The target is a CDI immunity protein domain-containing protein from Paenibacillus, and the binder is a nanobody. Every structure and binding outcome here comes from computation, not measurement.

Target sequence: MSNENTYEKKLIDLYYFAIGDGNFIKALEKYCNGQGFGNEHIWCLFSGELEEWEEGYFGENGVCYFFDHPAVDEDVTIVLDYPTFYGYLKEASEAYLLQHSDDKDLVESRLHEIKRKFEII

Starting nanobody: QVQLVESGGGLVQAGGSLRLSCAASGSTIEDLIMGWYRQAPGKERELVAAIIASIGLIYYADSVKGRFTISRDNAKNTVYLQMNSLKPEDTAVYYCAAFDYSSNRLYWGQGTQVTVSS

A model of the two together, with the target as the first chain:
Amino acid sequence: MSNENTYEKKLIDLYYFAIGDGNFIKALEKYCNGQGFGNEHIWCLFSGELEEWEEGYFGENGVCYFFDHPAVDEDVTIVLDYPTFYGYLKEASEAYLLQHSDDKDLVESRLHEIKRKFEII
Amino acid sequence: QVQLVESGGGLVQAGGSLRLSCAASGSTIEDLIMGWYRQAPGKERELVAAIIASIGLIYYADSVKGRFTISRDNAKNTVYLQMNSLKPEDTAVYYCAAFDYSSNRLYWGQGTQVTVSS
């Protein structure tokens, strides 16, 4: 098993930890619109938010997560393809729903919308 | 199941210091993301600081950077928040939070009041 996958998961879990329960639904809304979400130091961008010539462009069809200095010791970025992004999003959604079961229909609706938008199989 | 016990809150004058403690049980802090949130009256809960002990990553919100320090003591399975140069705007209930990625669960402490008077 790759150490990179374990490290990646821990950083993505930190991203959702930083989002917190209070902003989870807001984050889902942003993702439905192909837009990233986060705070000023732990956040993400979707490929459609950058043009090829822009600084920070990370390719097509992906989501890039940023963990920025000085909030962390050194800048860290993770680029995920859409299926991997969705897999982690589903895990975070399950964690959210364990403690916010009244939001089940809303969260599932947003997840289906995101899956369709990014053509995730 | 993870349990979190907070201590160290109280009343302090502006410019003063407090140290919050969060003792974890049910899992080692090396298997958790640990952090401190705060909620001021009428505001949403916000992340103040976090630590992933297993990879040594520490996060601070801009509003507290340079004034607050998160640290850990693995032997005591405890995370601390040292709060210096306190301002009235730091007045809030502070919550210890932990995420256990293996069980996919978020745990909260009961919260401890910090009140900074001018």
């Amino acid at each position: 098993m790759s150490n990179e996958n374990t490290y990646e998961k821990k950083l993505i879990d930190l991203y959702y930890f930083a989002i917190g329960d209070g902003n989870f639904i807001k984050a889902l809304e942003k993702y439905c619109n192909g837009q990233g979400f986060g705070n000023e130091h732990i956040w993400c961008l979707f490929s459609g938010e950058l043009e090829e010539w822009e600084e920070g462009y990370f390719g097509e069809n992906g989501v890039c997560y940023f963990f920025d200095h000085p909030a962390v010791d050194e800048d860290v970025t993770i680029v995920l393809d859409y299926p991997t992004f969705y897999g982690y999003l589903k895990e975070a959604s399950e964690a959210y729903l364990l403690q916010h079961s009244d939001d089940k229909d809303l969260v599932e609706s947003r997840l289906h919308e995101i899956k369709r938008k990014f053509e995730i199989i | 199941q993870v349990q979190l016990v907070e201590s160290g809150g109280g009343l302090v004058q502006a410019g003063g210091s407090l140290r919050l403690s969060c003792a974890a049980s049910g899992s080692t802090i090396e298997d958790l993301i640990m952090g401190w949130y705060r909620q001021a009256p009428g505001k949403e809960r916000e992340l103040v600081a976090a630590i992933i002990a297993s990879i040594g990553l520490i996060y601070y919100a801009d509003s507290v950077k340079g004034r607050f320090t998160i640290s850990r003591d693995n032997a005591k399975n405890t995370v601390y928040l040292q709060m210096n140069s306190l301002k009235p705007e730091d007045t809030a209930v502070y919550y210890c939070a932990a995420f256990d990625y293996s069980s996919n669960r978020l745990y909260w402490g009961q919260g401890t009041q910090v009140t900074v008077s001018s």

Residues are numbered sequentially along each chain, without an antibody numbering scheme.

The starting nanobody sits against a target helix bearing K10, D13, L14 and F17. The binder's I33, Y37, L47, A50, A97, F99 and L106 gather around target F17. CDR2 stretches from target Y7 to the loops holding N39 and V72, while CDR3 reaches another target helix at E91, A95, L98 and Q99.

Each mutant is built on and compared with the reference, the best design so far. At first, that is the starting nanobody.

## A97Y/F99I

What happens when CDR3 takes on A97Y/F99I?

Prediction: The pair is expected to hurt badly. Both original residues touch target F17, and binder F99 also meets target D13. The mutant cannot be placed reliably. Tyrosine may crowd a small space and isoleucine lacks a flat ring, but the two effects cannot be separated.

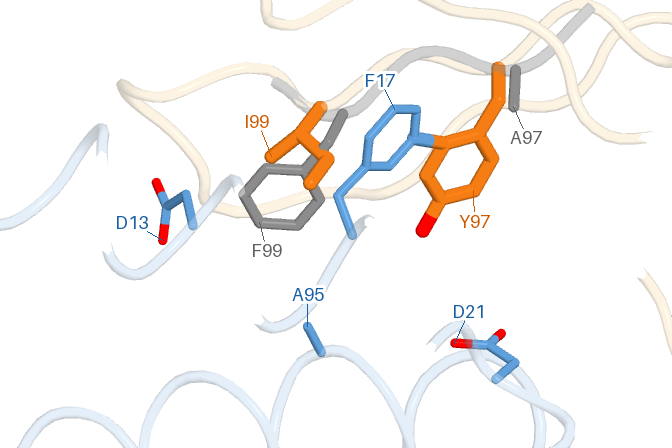
A97Y/F99I near target D13 and F17, with old side chains gray, new ones orange and target residues blue. In every panel, a dashed line is a polar contact in that particular model; the text counts only contacts that most of the models share.

## I33M/L57W

How does the nanobody fare with I33M/L57W?

Prediction: These swaps are expected to hurt. Binder I33 rests on target D13, L14 and F17, and binder L57 on target V72. Both replacements remain hydrophobic, so shape may be the issue, though the modelled complex is too uncertain to tell.

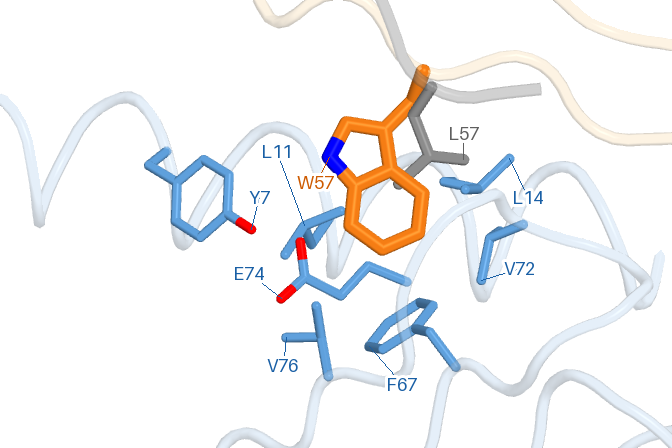
L57W among target L11, L14, F67, V72 and V76.

## I55Q/R105S

What does I55Q/R105S do across CDR2 and CDR3?

Prediction: It is expected to hurt binding. Binder I55 lies against target Y7, and R105 against target L98. A polar glutamine and a short serine could each give up nonpolar contact, but no dependable structure emerges to check this.

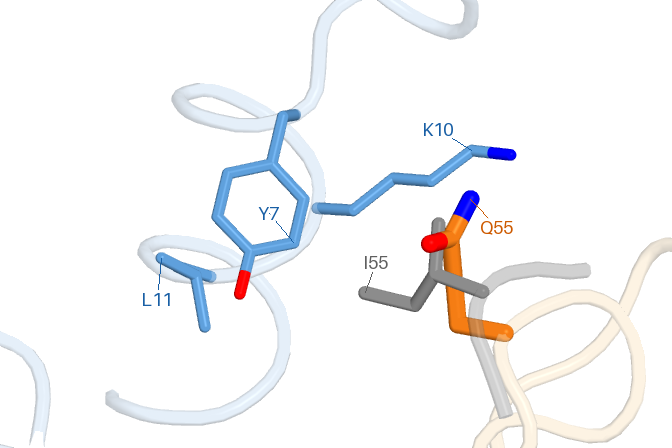
I55Q beside target Y7, K10 and L11.

## A50F/I55D

Where does A50F/I55D leave CDR2?

Prediction: This combination is expected to hurt a great deal. Binder A50 touches target F17, where a second ring may not fit, and aspartate replaces the hydrophobic side chain next to target Y7. The mutant's position is unresolved, and either swap could be responsible.

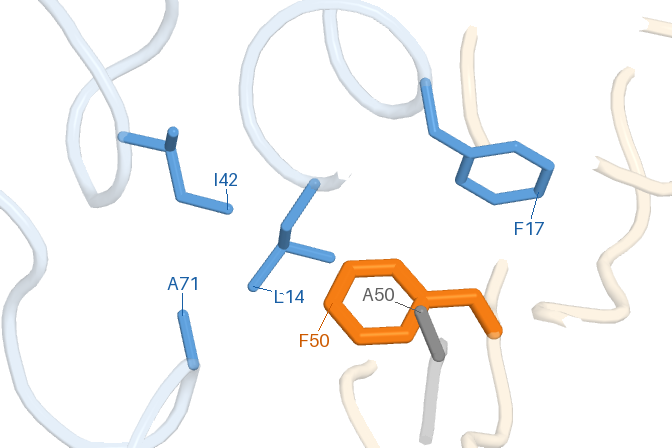
A50F near target L14, F17, I42 and A71.

## S54R

What follows from S54R on its own?

Prediction: Arginine here is expected to hurt. Binder S54 hydrogen-bonds to target K10. Arginine probably loses that bond and sets one positive charge beside another, although its placement is uncertain.

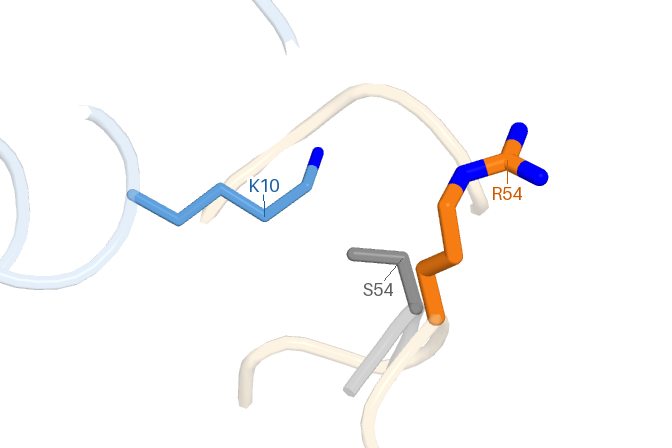
S54R next to target K10.

## Y59K

How does the interface respond to Y59K?

Prediction: The swap is expected to hurt severely. Binder Y59 hydrogen-bonds to target N39 while lying against target I42 and A71. The mutant yields no trustworthy arrangement, but a flexible, charged lysine seems a poor substitute for a rigid ring with a polar tip.

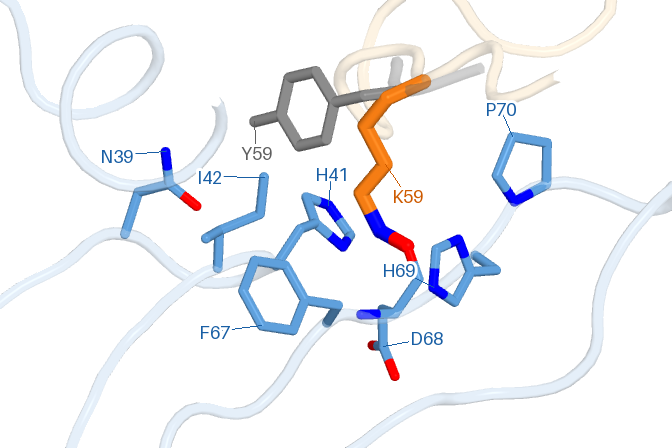
Y59K with target N39, H41, I42 and P70.

## G35N

What is the effect of G35N in CDR1?

Prediction: Asparagine is expected to hurt substantially. Binder G35 only grazes target F17, and the mutant finds no clear seat on the target. Glycine's value may be the room it leaves for that ring.

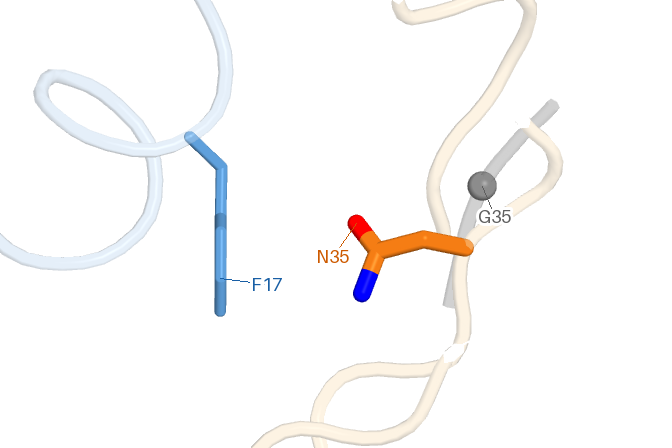
G35N beside target F17.

## I58T/Y101R

What comes of pairing two swaps as I58T/Y101R?

Prediction: Together they are expected to help greatly, and this mutant becomes the reference. Binder Y101 rests against target K10 and D13, whereas R101 forms salt bridges with target D13 and E91. Binder N104 also settles against E91. At binder position 58, threonine just brushes target A71 and V72, as isoleucine does. Charge pairing is the likelier explanation, though neither swap is tested alone.

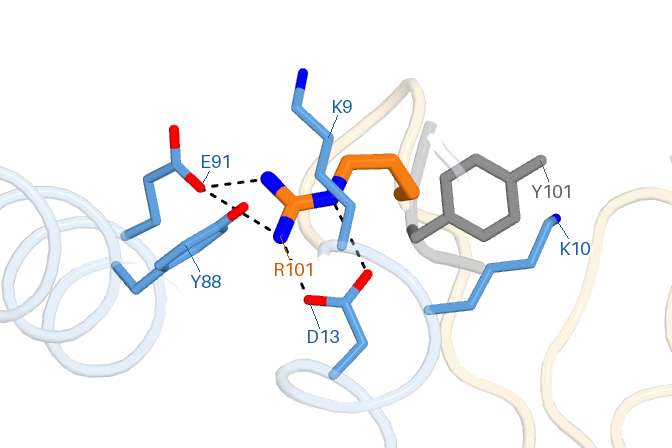
Y101R among target K9, K10, D13 and E91.

## Y59H/F99R/L106S

How does the reference take Y59H/F99R/L106S?

Prediction: The trio is expected to hurt sharply. It alters the binder tyrosine that bonds to target N39, along with F99 and L106, which both touch target F17. Smaller or more polar side chains could disturb either patch, and without a reliable model no single swap can be blamed.

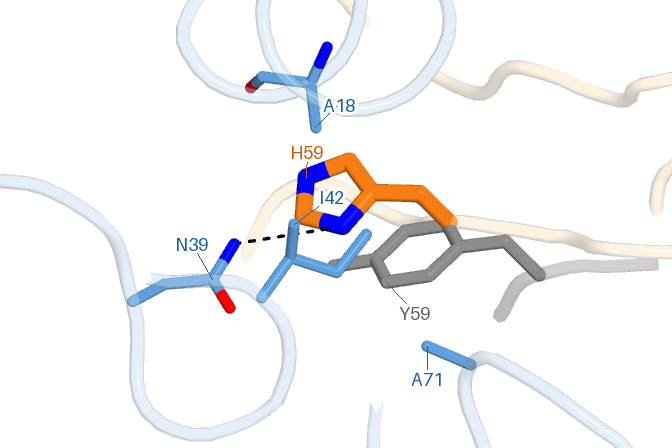
Y59H near target A18, N39, I42 and A71.

## I55R/F99H

What does I55R/F99H mean for binding?

Prediction: These swaps are expected to hurt it considerably. Binder I55 now meets target Y7 and K10, and K10 might repel an arginine. At binder position 99, histidine offers target D13 and F17 a smaller, more polar ring. Both ideas are tentative because the mutant's placement is unclear.

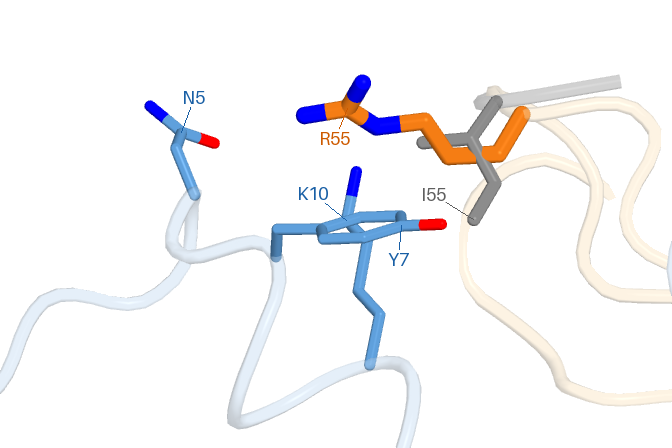
I55R beside target N5, Y7 and K10.

## F99V/L106H

What happens to CDR3 with F99V/L106H?

Prediction: This pair is expected to hurt badly. Both original side chains help cover target F17. Valine is shorter and histidine more polar, so that cover may thin, but no convincing complex is available to show it.

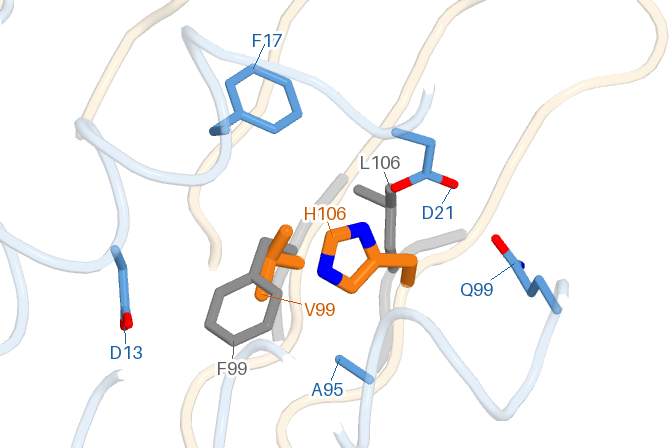
F99V/L106H around target D13, F17, A95 and Q99.

## A50L

How does A50L play out beside target F17?

Prediction: Leucine is expected to hurt a great deal. It keeps alanine's contact with target F17 and adds target L14. Elsewhere, binder Y59 gains contact with target H41, and binder N104 no longer rests against target E91. These contacts do not readily explain the result. Crowding is plausible, and would also fit the mutant containing A50F.

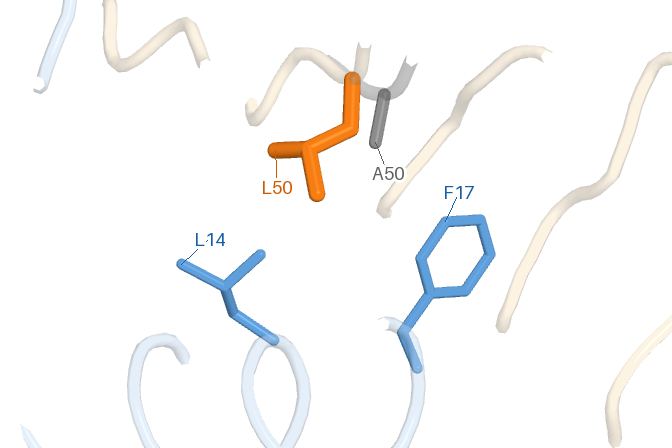
A50L against target L14 and F17.

## I33M

What does I33M do by itself?

Prediction: The lone swap is expected to hurt. Methionine touches target D13, L14 and F17 just as isoleucine does, so the contacts offer no explanation. The stiffer, branched isoleucine may simply fit better. This swap could also account for the earlier I33M/L57W result, leaving tryptophan's effect unknown.

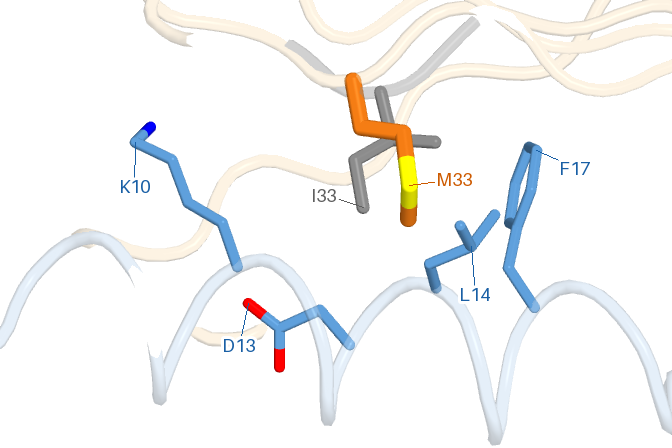
I33M with target K10, D13, L14 and F17.

## Y59R

Where does Y59R take the design?

Prediction: It is expected to hurt severely, with no well-defined complex. Arginine can donate hydrogen bonds, but like lysine it brings charge to where tyrosine meets target N39, I42 and A71. The site appears to prefer a full-sized, neutral ring with a hydroxyl.

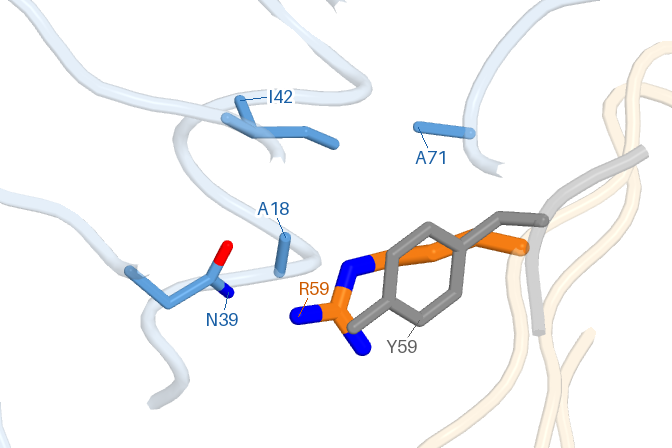
Y59R near target A18, N39, I42 and A71.

## F99N

What is the outcome of F99N?

Prediction: This swap is expected to hurt greatly. Asparagine still touches target F17 but loses D13, and the nanobody shifts. Binder L47 leaves target F17, Y59 leaves target A71, and N104 loses its hydrogen bond to the backbone of target E91. Binder R101 ends up near the like-charged target K9. The phenylalanine ring seems to brace the wider interface.

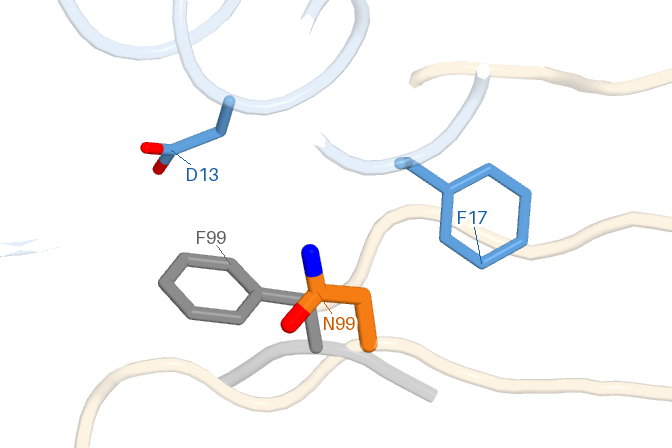
F99N beside target D13 and F17.

## G35S/F99V

How does the design fare with G35S/F99V?

Prediction: The combination is expected to hurt substantially. Serine adds a side chain where binder G35 skims target F17, and valine removes the ring that meets target D13 and F17. The binding arrangement is uncertain, so it is unclear whether serine alone would fit.

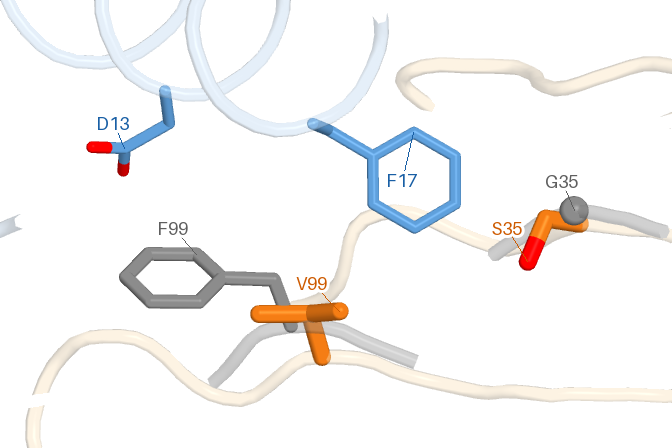
G35S/F99V near target D13 and F17.

## L57F

What changes with L57F in CDR2?

Prediction: Phenylalanine is expected to help, and this mutant becomes the reference. Leucine reaches only target V72, while the ring also meets target L11, L14 and V76. It appears to fill a hydrophobic pocket that leucine leaves partly empty.

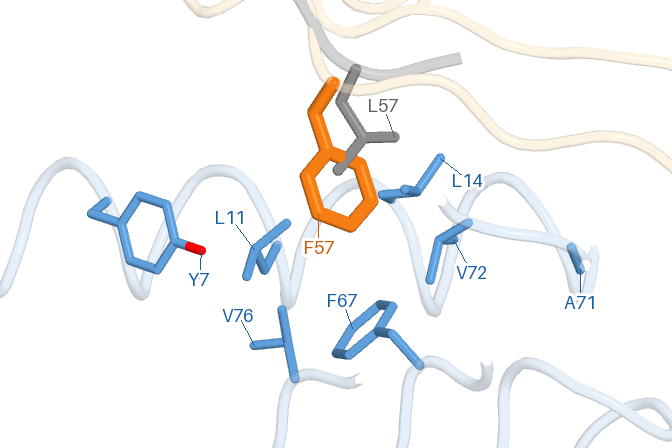
L57F among target L11, L14, V72 and V76.

## G56D/F99Y/L106N

What does G56D/F99Y/L106N do to the reference?

Prediction: These swaps are expected to help, and all three are carried forward. In the current reference, binder F99 touches only target D13, whereas Y99 meets both D13 and F17. Binder N106 gives up leucine's contact with target F17 but keeps the backbone hydrogen bond to target Q99. Binder position 56 makes no lasting contact before or after, and F57 gains target F67.

Tyrosine preserves the six-membered ring missing from every other replacement at binder position 99. That may matter, but the credit belongs to the set.

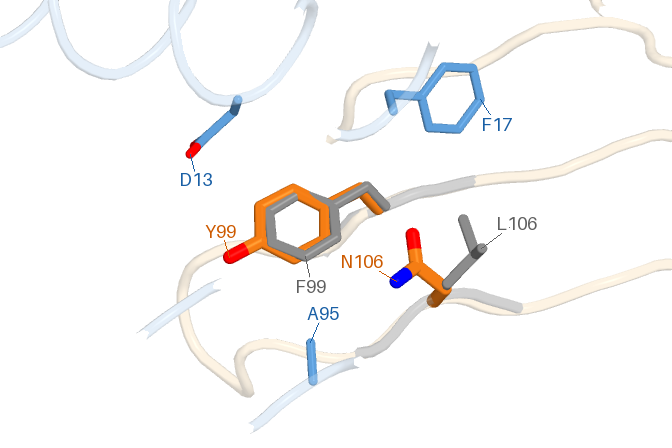
F99Y/L106N around target D13, F17 and A95.

## G35W/S54Q

How does the nanobody respond to G35W/S54Q?

Prediction: The pair is expected to hurt badly. Tryptophan puts great bulk where glycine grazes target F17, and glutamine may disrupt serine's hydrogen bond to target K10. The mutant cannot be positioned with any certainty, but the result echoes earlier swaps at both sites.

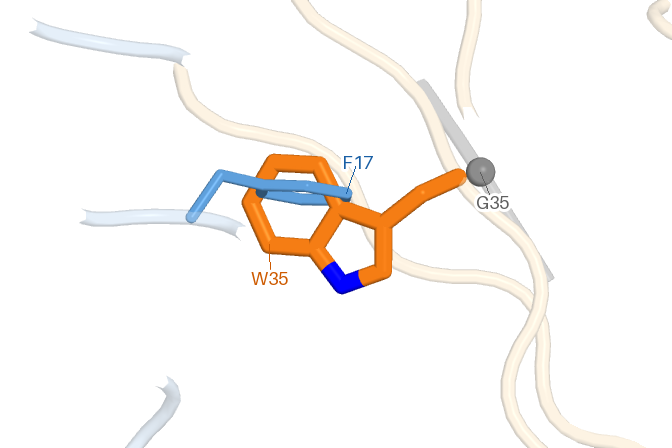
G35W near target F17, with the mutant laid onto the earlier design's pose.

## What this target wants from a binder

The best design carries G56D/L57F/I58T/F99Y/Y101R/L106N. It is predicted to bind far better than the starting nanobody, with a confidently modelled interface.

Final nanobody: QVQLVESGGGLVQAGGSLRLSCAASGSTIEDLIMGWYRQAPGKERELVAAIIASIDFTYYADSVKGRFTISRDNAKNTVYLQMNSLKPEDTAVYYCAAYDRSSNRNYWGQGTQVTVSS

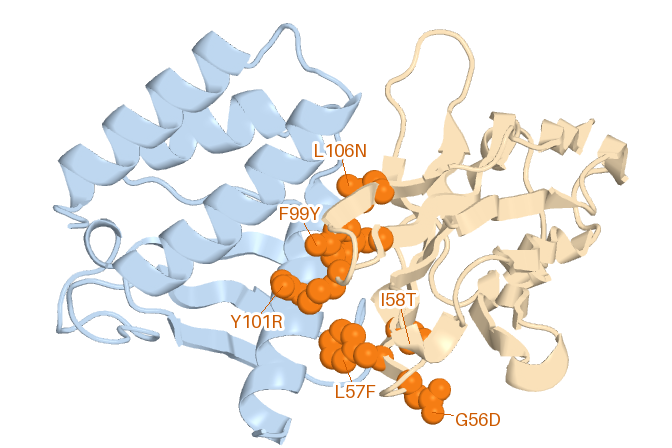
The final complex, with the target pale blue, the binder pale orange and side chains that differ from the start as orange spheres.

The predictions favor a close fit around target F17. On the binder, that means isoleucine at 33, glycine at 35, alanine at 50 and phenylalanine or tyrosine at 99. Alanine at 97 also stays, though it is changed only alongside another swap. Binder Y37 and L47 complete this patch but are untested.

In CDR2, the predictions favor phenylalanine at 57 for the pocket lined by target L11, L14, F67, V72 and V76. They also favor tyrosine at 59 for target N39, I42 and A71, and serine at 54 for target K10. Isoleucine at 55 appears to suit target Y7, on the weaker evidence of combined swaps.

In CDR3, arginine at 101 complements the acidic target residues D13 and E91, and arrives together with T58 in the largest predicted gain. Binder position 106 keeps its backbone bond to target Q99 with either leucine or asparagine.

The predictions disfavor extra bulk at binder positions 35 and 50, positive charge at 54 and 59, and loss of the six-membered ring at 99.